Client: How does a small binder grip a helical surface where greasy side chains and exposed aromatic rings lie among charged groups? The target is a WXG100 family type VII secretion target from Streptosporangiaceae.

Target sequence: MPDQLSEWQADMRVIAEAADGIERTLQAVDATCDSSIWAGPAGDRFRDEWAQQRAAIRAALNDVRAQTQEITARVKREEEQRPMGNPSGPRASAY

Starting minibinder: MKELTAEELKKLIKKMKEVEKKFKKARKEERKRFEKALVYLKEKDPESGKRLEKFFKIFNVLSELLVKIFKLPLKELKKELKEVKKK

Structure prediction before any mutation:
Amino acid sequence: MPDQLSEWQADMRVIAEAADGIERTLQAVDATCDSSIWAGPAGDRFRDEWAQQRAAIRAALNDVRAQTQEITARVKREEEQRPMGNPSGPRASAY
Amino acid sequence: MKELTAEELKKLIKKMKEVEKKFKKARKEERKRFEKALVYLKEKDPESGKRLEKFFKIFNVLSELLVKIFKLPLKELKKELKEVKKK
């Protein structure tokens, strides 16, 4: 098995799962606090604040996803450029 | 928009607590996996470890924000429930 690429891909999965978990939480709050369920001025004030926070959180998640894609591309380029005889040997399978 | 009944308010409070509970459980498991990956990368690939540590900090901040956000609607919903029960 490839040591660096495989391990980075596993770490990327951890990052992606964390981002997906936060996104699922955002969706659950949206559904739970919808105006058809929680009507009234207190609910309206919460939804206004929530919309701003939700947008900021999603922007941060999108940045995380973009950065993990860039790191993956760099790890793949570095593995393809590694000379024969380095420790990454035959376990560095192509993905 | 009509005022919610006591039963509707109780159901909404319960749903919000369930969302918070699921989030805290998932985040605890994800944090453990993040920490393991970070220990490995700091030793084997320090530049990737610095980036992963940045992501770990971002997720910690977002998790703290979400925990605080759950408290706001629960406080307001419990206040509304108390007022409805007085009538």

Consultant: It has to cover the nonpolar patches without stranding charges away from water. This binder lays two helices along the site. Every structure and binding effect discussed here is calculated, and none is measured. Mutations are always in the binder, and each round is compared with the incumbent, the best design so far.

Client: What does R51E/F59L/E80V do?

Consultant: The predicted effect is negative. In the starting design's second helix, R51 touches target I71, F59 nestles among target I15, A18, A19, I22 and V64, and E80 hydrogen-bonds to target W38. The variant has no reliable pose, so I cannot single out a cause.

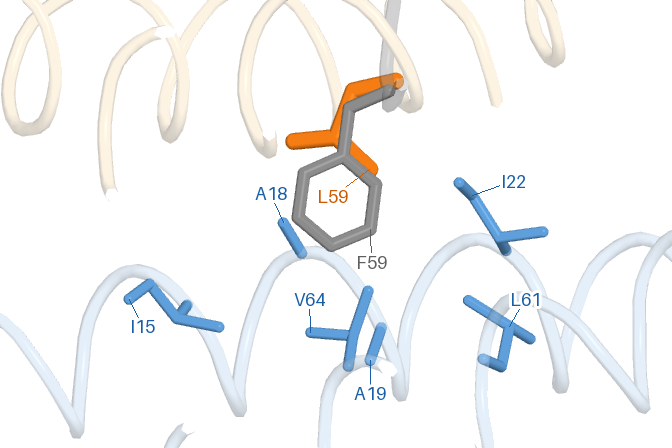
F59L, laid onto the earlier pose near target I15, A18, A19, I22 and V64, with the old side chain gray, the new one orange and target residues blue. Only one of the repeated predictions is pictured each time, with dashes for its possible hydrogen bonds; the text follows the consensus of the predictions, so the two can differ.

Client: And M16Q, in the first helix?

Consultant: That variant is less likely to bind, by the model. M16 rests against target T32, whereas the glutamine version cannot be placed with confidence. A polar amide may suit this spot poorly.

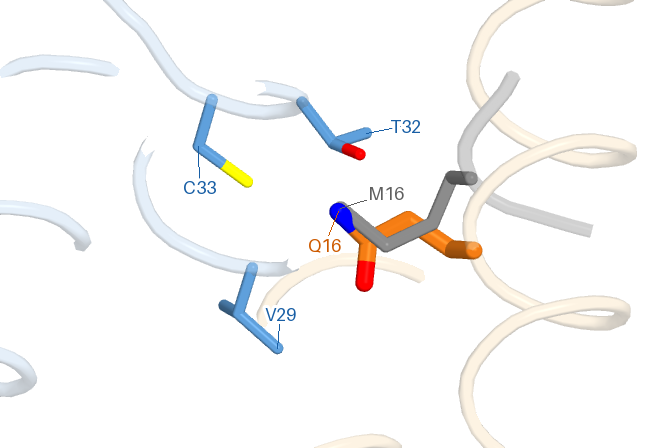
M16Q beside target V29, T32 and C33.

Client: What about F55L?

Consultant: Predicted affinity increases greatly, making this the incumbent. In the second helix, phenylalanine reaches target I15, V64, Q67, T68 and I71; leucine keeps only V64, Q67 and T68. Meanwhile, binder L52 gains target M12 and binder L62 gains target L61. The smaller side chain may let the helices settle better, despite some lost contacts.

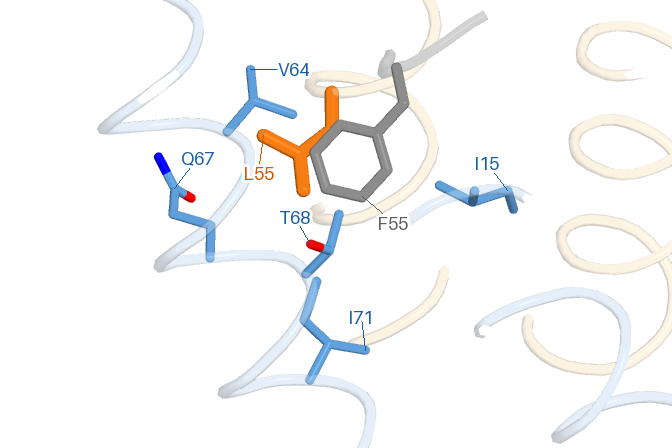
F55L among target I15, V64, Q67, T68 and I71.

Client: How does K22D/L62I fare?

Consultant: It is predicted to be advantageous, and both mutations carry forward. Position 22 has no lasting target contact either way. At 62, isoleucine keeps target A60 and L61 and trades I57 for I22. Its branching may fit this nonpolar patch better, but the credit cannot be divided.

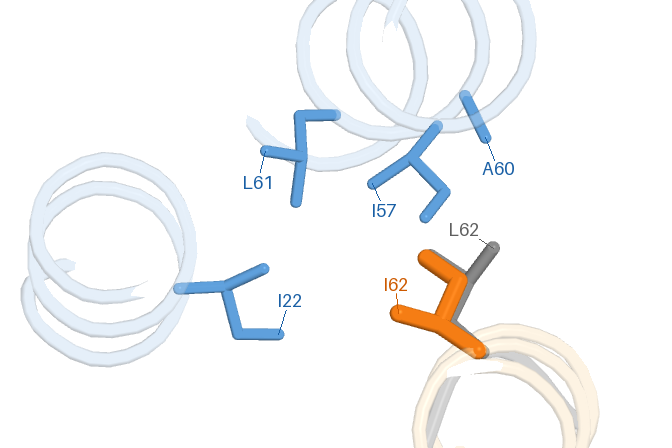
L62I with target I22, I57, A60 and L61.

Client: What happens with R51Y?

Consultant: Predicted affinity decreases sharply. In the incumbent, R51 touches target I71 and forms a salt bridge with target E70. Tyrosine keeps I71 and adds target R74, but has no charge to pair with E70, which may explain the loss.

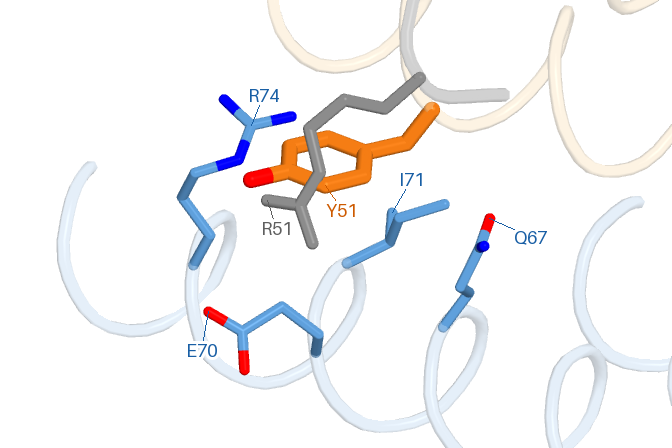
R51Y near target E70, I71 and R74.

Client: And L77V, toward the end of the second helix?

Consultant: It is predicted to be tolerated, leaving the incumbent in place. Valine falls short of target W38, which leucine touches, and binder E80 loses its hydrogen bond to that ring. A new salt bridge from binder K36 to target D11 may compensate.

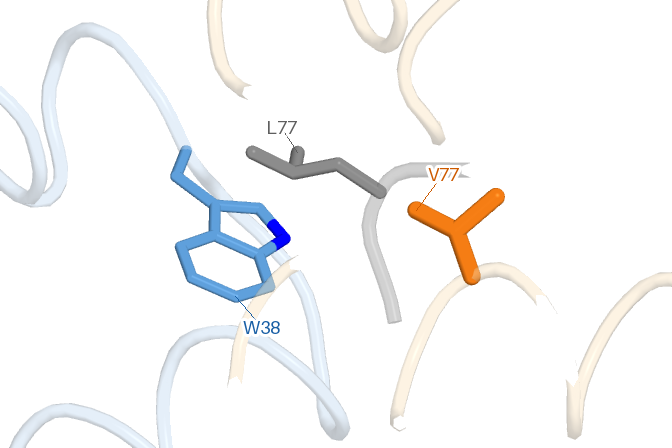
L77V beside target W38.

Client: What does L52F bring?

Consultant: Predicted affinity is essentially unchanged, so it is not kept. Phenylalanine retains leucine's contacts with target M12 and I71 and adds I15. There seems to be room for a ring, but no reward.

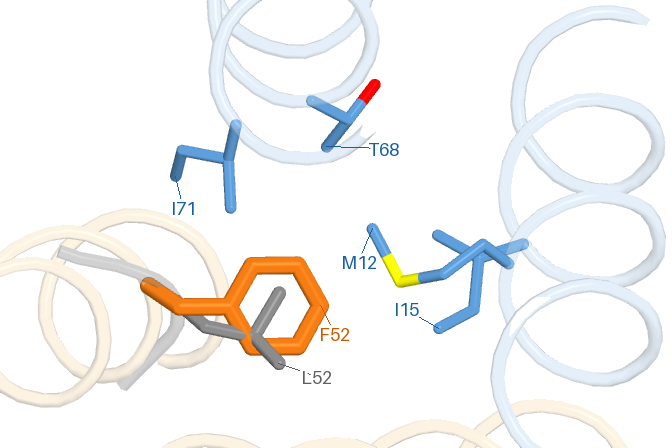
L52F among target M12, I15 and I71.

Client: How about R33K/R51Y/L65I?

Consultant: The predicted effect is strongly negative. Lysine at 33 keeps target V14 but loses arginine's salt bridge to target D11, and tyrosine again forfeits the bridge to target E70. Position 65 touches target Q53 and I57 either way. R51Y is the leading suspect, given its result alone.

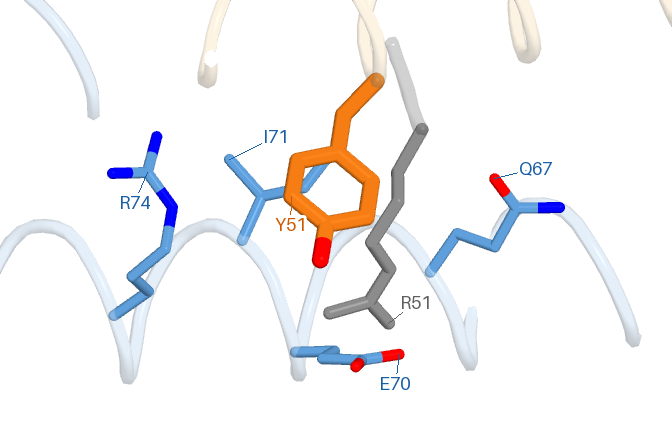
R51Y near target Q67, E70, I71 and R74.

Client: What of E30D, in the first helix?

Consultant: It is predicted to be damaging. Both acids touch target A18, so the local contact does not explain it. Binder R33 loses its bridge to target D11, and the backbone of binder A37 loses a hydrogen bond to target W8. Aspartate, a poorer helix former, may disturb this stretch.

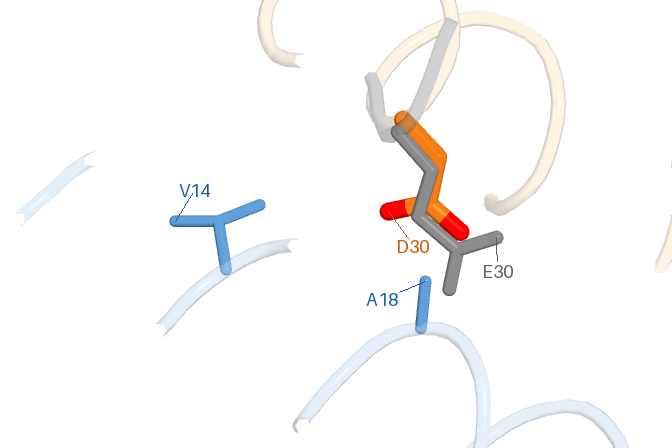
E30D beside target V14 and A18.

Client: And V19G?

Consultant: By the model, this design is less likely to bind. Valine leans on target A28, while glycine makes no stable contact. Removing the side chain probably leaves a gap and loosens the first helix.

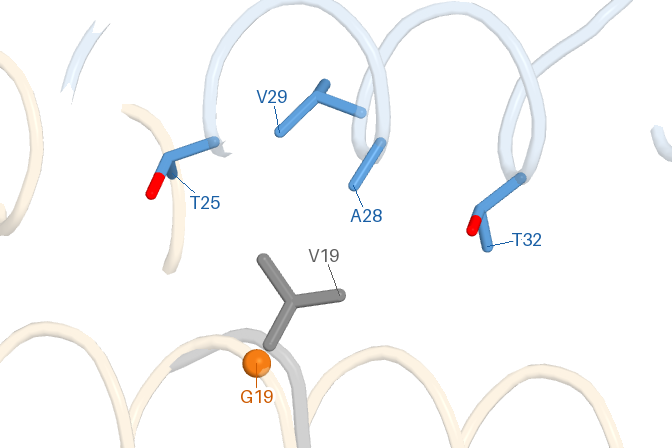
V19G facing target T25, A28, V29 and T32.

Client: Where does Y40H/L65F/E80Y lead?

Consultant: To a large decrease in predicted affinity. In the incumbent, Y40 covers target Q4, L5 and W8, L65 meets target Q53 and I57, and E80 hydrogen-bonds to target W38. No trustworthy pose emerges for the variant, so the cause remains open.

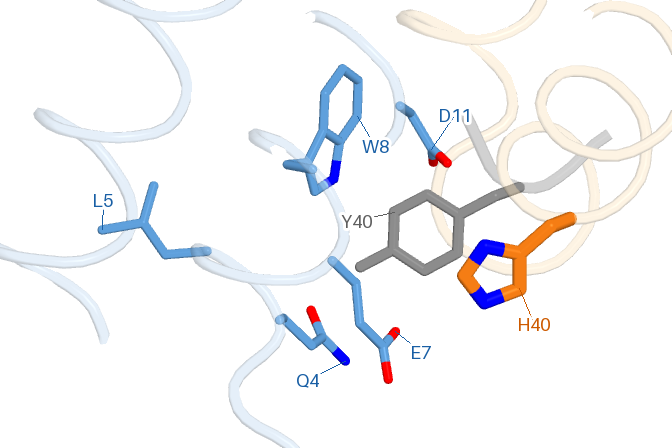
Y40H near target Q4, L5 and W8.

Client: What about L4M/P73A/E76I?

Consultant: The predicted effect is positive, and all three enter the incumbent. Methionine, in the binder's opening loop, extends leucine's contact with target W38 to I37 and A39. Alanine at 73 keeps target F46 but releases W38, while isoleucine at 76 adds F46 to glutamate's partners, W38 and A42. Replacing an acid beside aromatic rings and removing a helical proline could both help, but no mutation is isolated.

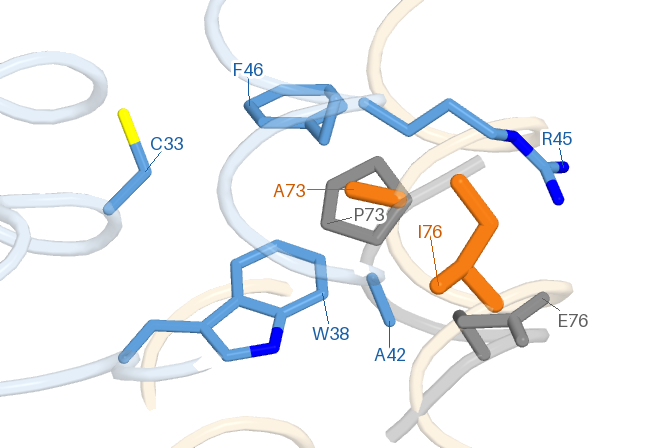
E76I and P73A near target W38, A42 and F46.

Client: How does I62E come out?

Consultant: Predicted affinity decreases. Glutamate still reaches target I57, A60 and L61 but loses isoleucine's contact with I22. Putting a charge among these hydrocarbon side chains probably costs it favorable contact with water.

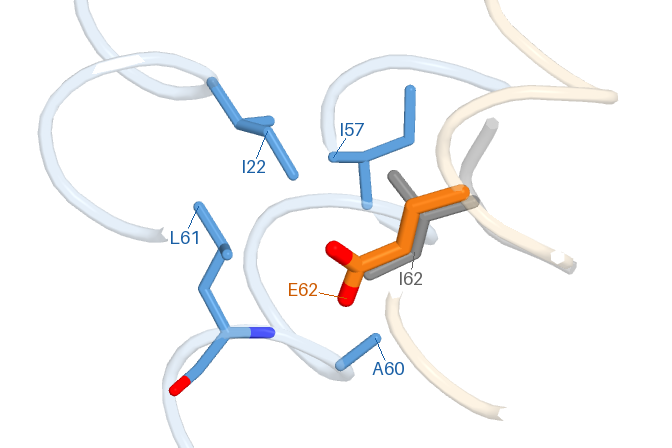
I62E among target I22, I57, A60 and L61.

Client: And R33E?

Consultant: The predicted effect is neutral, and arginine stays. In this incumbent, R33 only touches target V14, as glutamate does. The carbon stem may matter more than the charge at its tip.

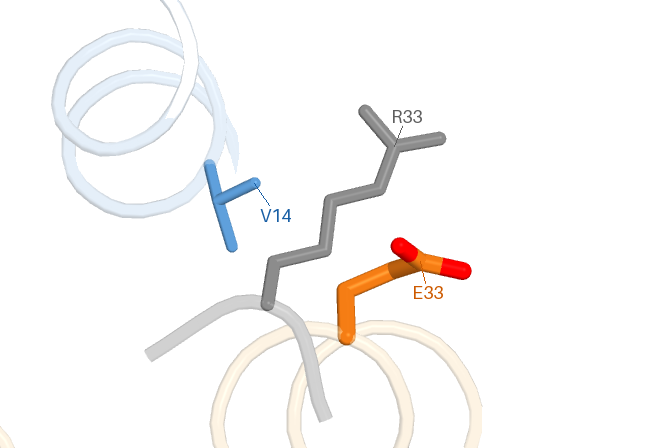
R33E beside target V14.

Client: What does L41W do?

Consultant: It makes the design more likely to bind, by the model, and carries forward. Leucine, late in the first helix, touches only target W8. Tryptophan keeps that, adds target Q4 and E7, and hydrogen-bonds to target D11. A broad ring with an NH donor plausibly suits this partly aromatic, partly acidic patch.

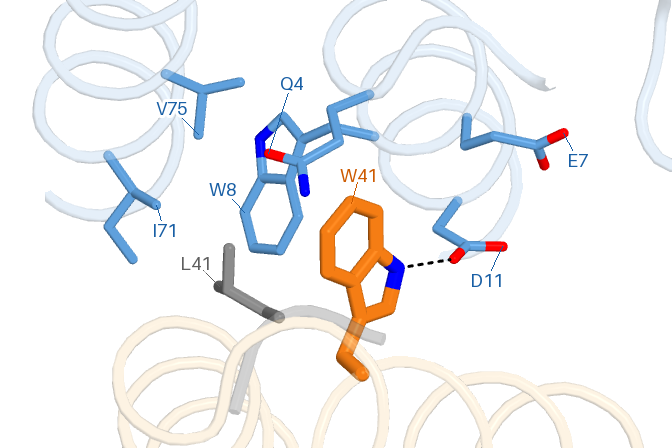
L41W with target Q4, E7, W8 and D11.

Client: What about E47R, early in the second helix?

Consultant: Predicted affinity holds level, so the incumbent stands. Glutamate has no persistent partner on the target. Arginine forms a salt bridge with target E78 but also approaches the positive target R74, and the two effects may cancel.

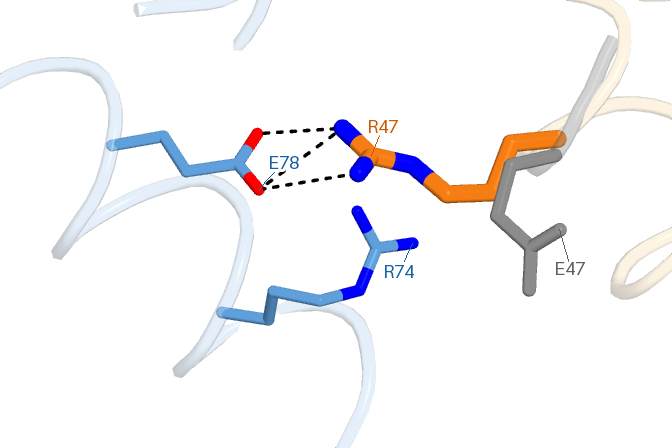
E47R near target R74 and E78.

Client: And M16F?

Consultant: It is predicted to be tolerated, with no gain, and is not adopted. Phenylalanine keeps methionine's contact with target T32 and also reaches W38 and F46. Considering M16Q too, nonpolar character seems more important here than reach.

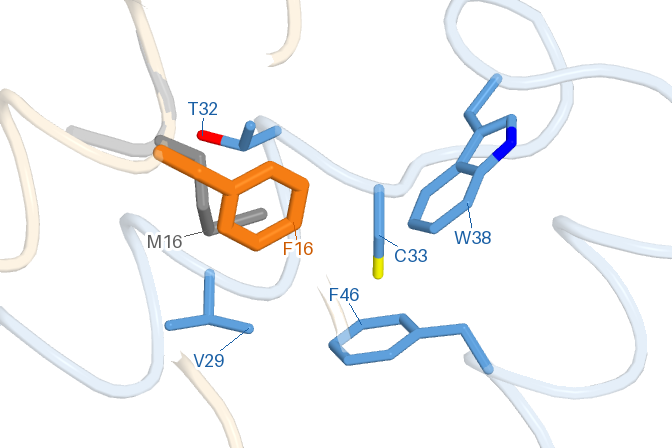
M16F with target T32, W38 and F46.

Client: How does L65I fare alone?

Consultant: Its predicted effect is negligible, and leucine remains. Isoleucine keeps target I57 and adds Q53, so these similarly sized side chains appear interchangeable here.

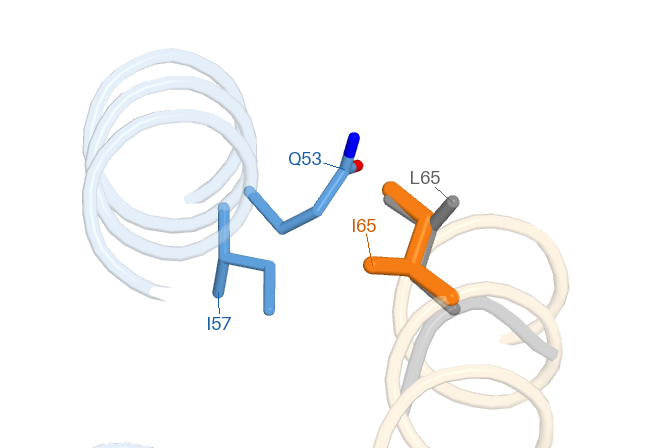
L65I beside target Q53 and I57.

Client: Which design is best overall?

Consultant: The one carrying L4M/K22D/L41W/F55L/L62I/P73A/E76I. By the model, it is far more likely to bind than the start, and its interface is predicted with confidence.

Final sequence: MKEMTAEELKKLIKKMKEVEKDFKKARKEERKRFEKALVYWKEKDPESGKRLEKLFKIFNVISELLVKIFKLALKILKKELKEVKKK

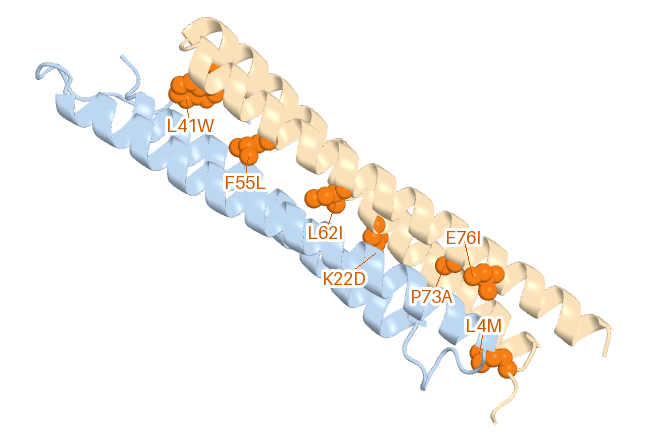
The final complex, with the target pale blue, the binder pale orange and side chains that differ from the start as orange spheres.

Client: So what does this target want from a binder?

Consultant: The predictions favor a long nonpolar seam with well-fitted side chains. In the middle, that means leucine rather than phenylalanine at binder 55 against target V64, and an uncharged, branched residue at 62 against target I22 and L61. Binder F59 sits between them, though it is never changed alone. Binder 16 and 19 do best with nonpolar side chains facing target T32 and A28.

At one end, the predictions favor tryptophan at binder 41, meeting target W8 and D11. At the other, they favor binder M4, A73 and I76 as a group around target W38 and F46. Arginine at 51 and glutamate at 30 are worth keeping, while 33, 47, 52, 65 and 77 tolerate the single substitutions tried.

They argue against glutamine at 16, glycine at 19, aspartate at 30, tyrosine at 51 and glutamate at 62. Extra contacts alone do not ensure higher predicted affinity.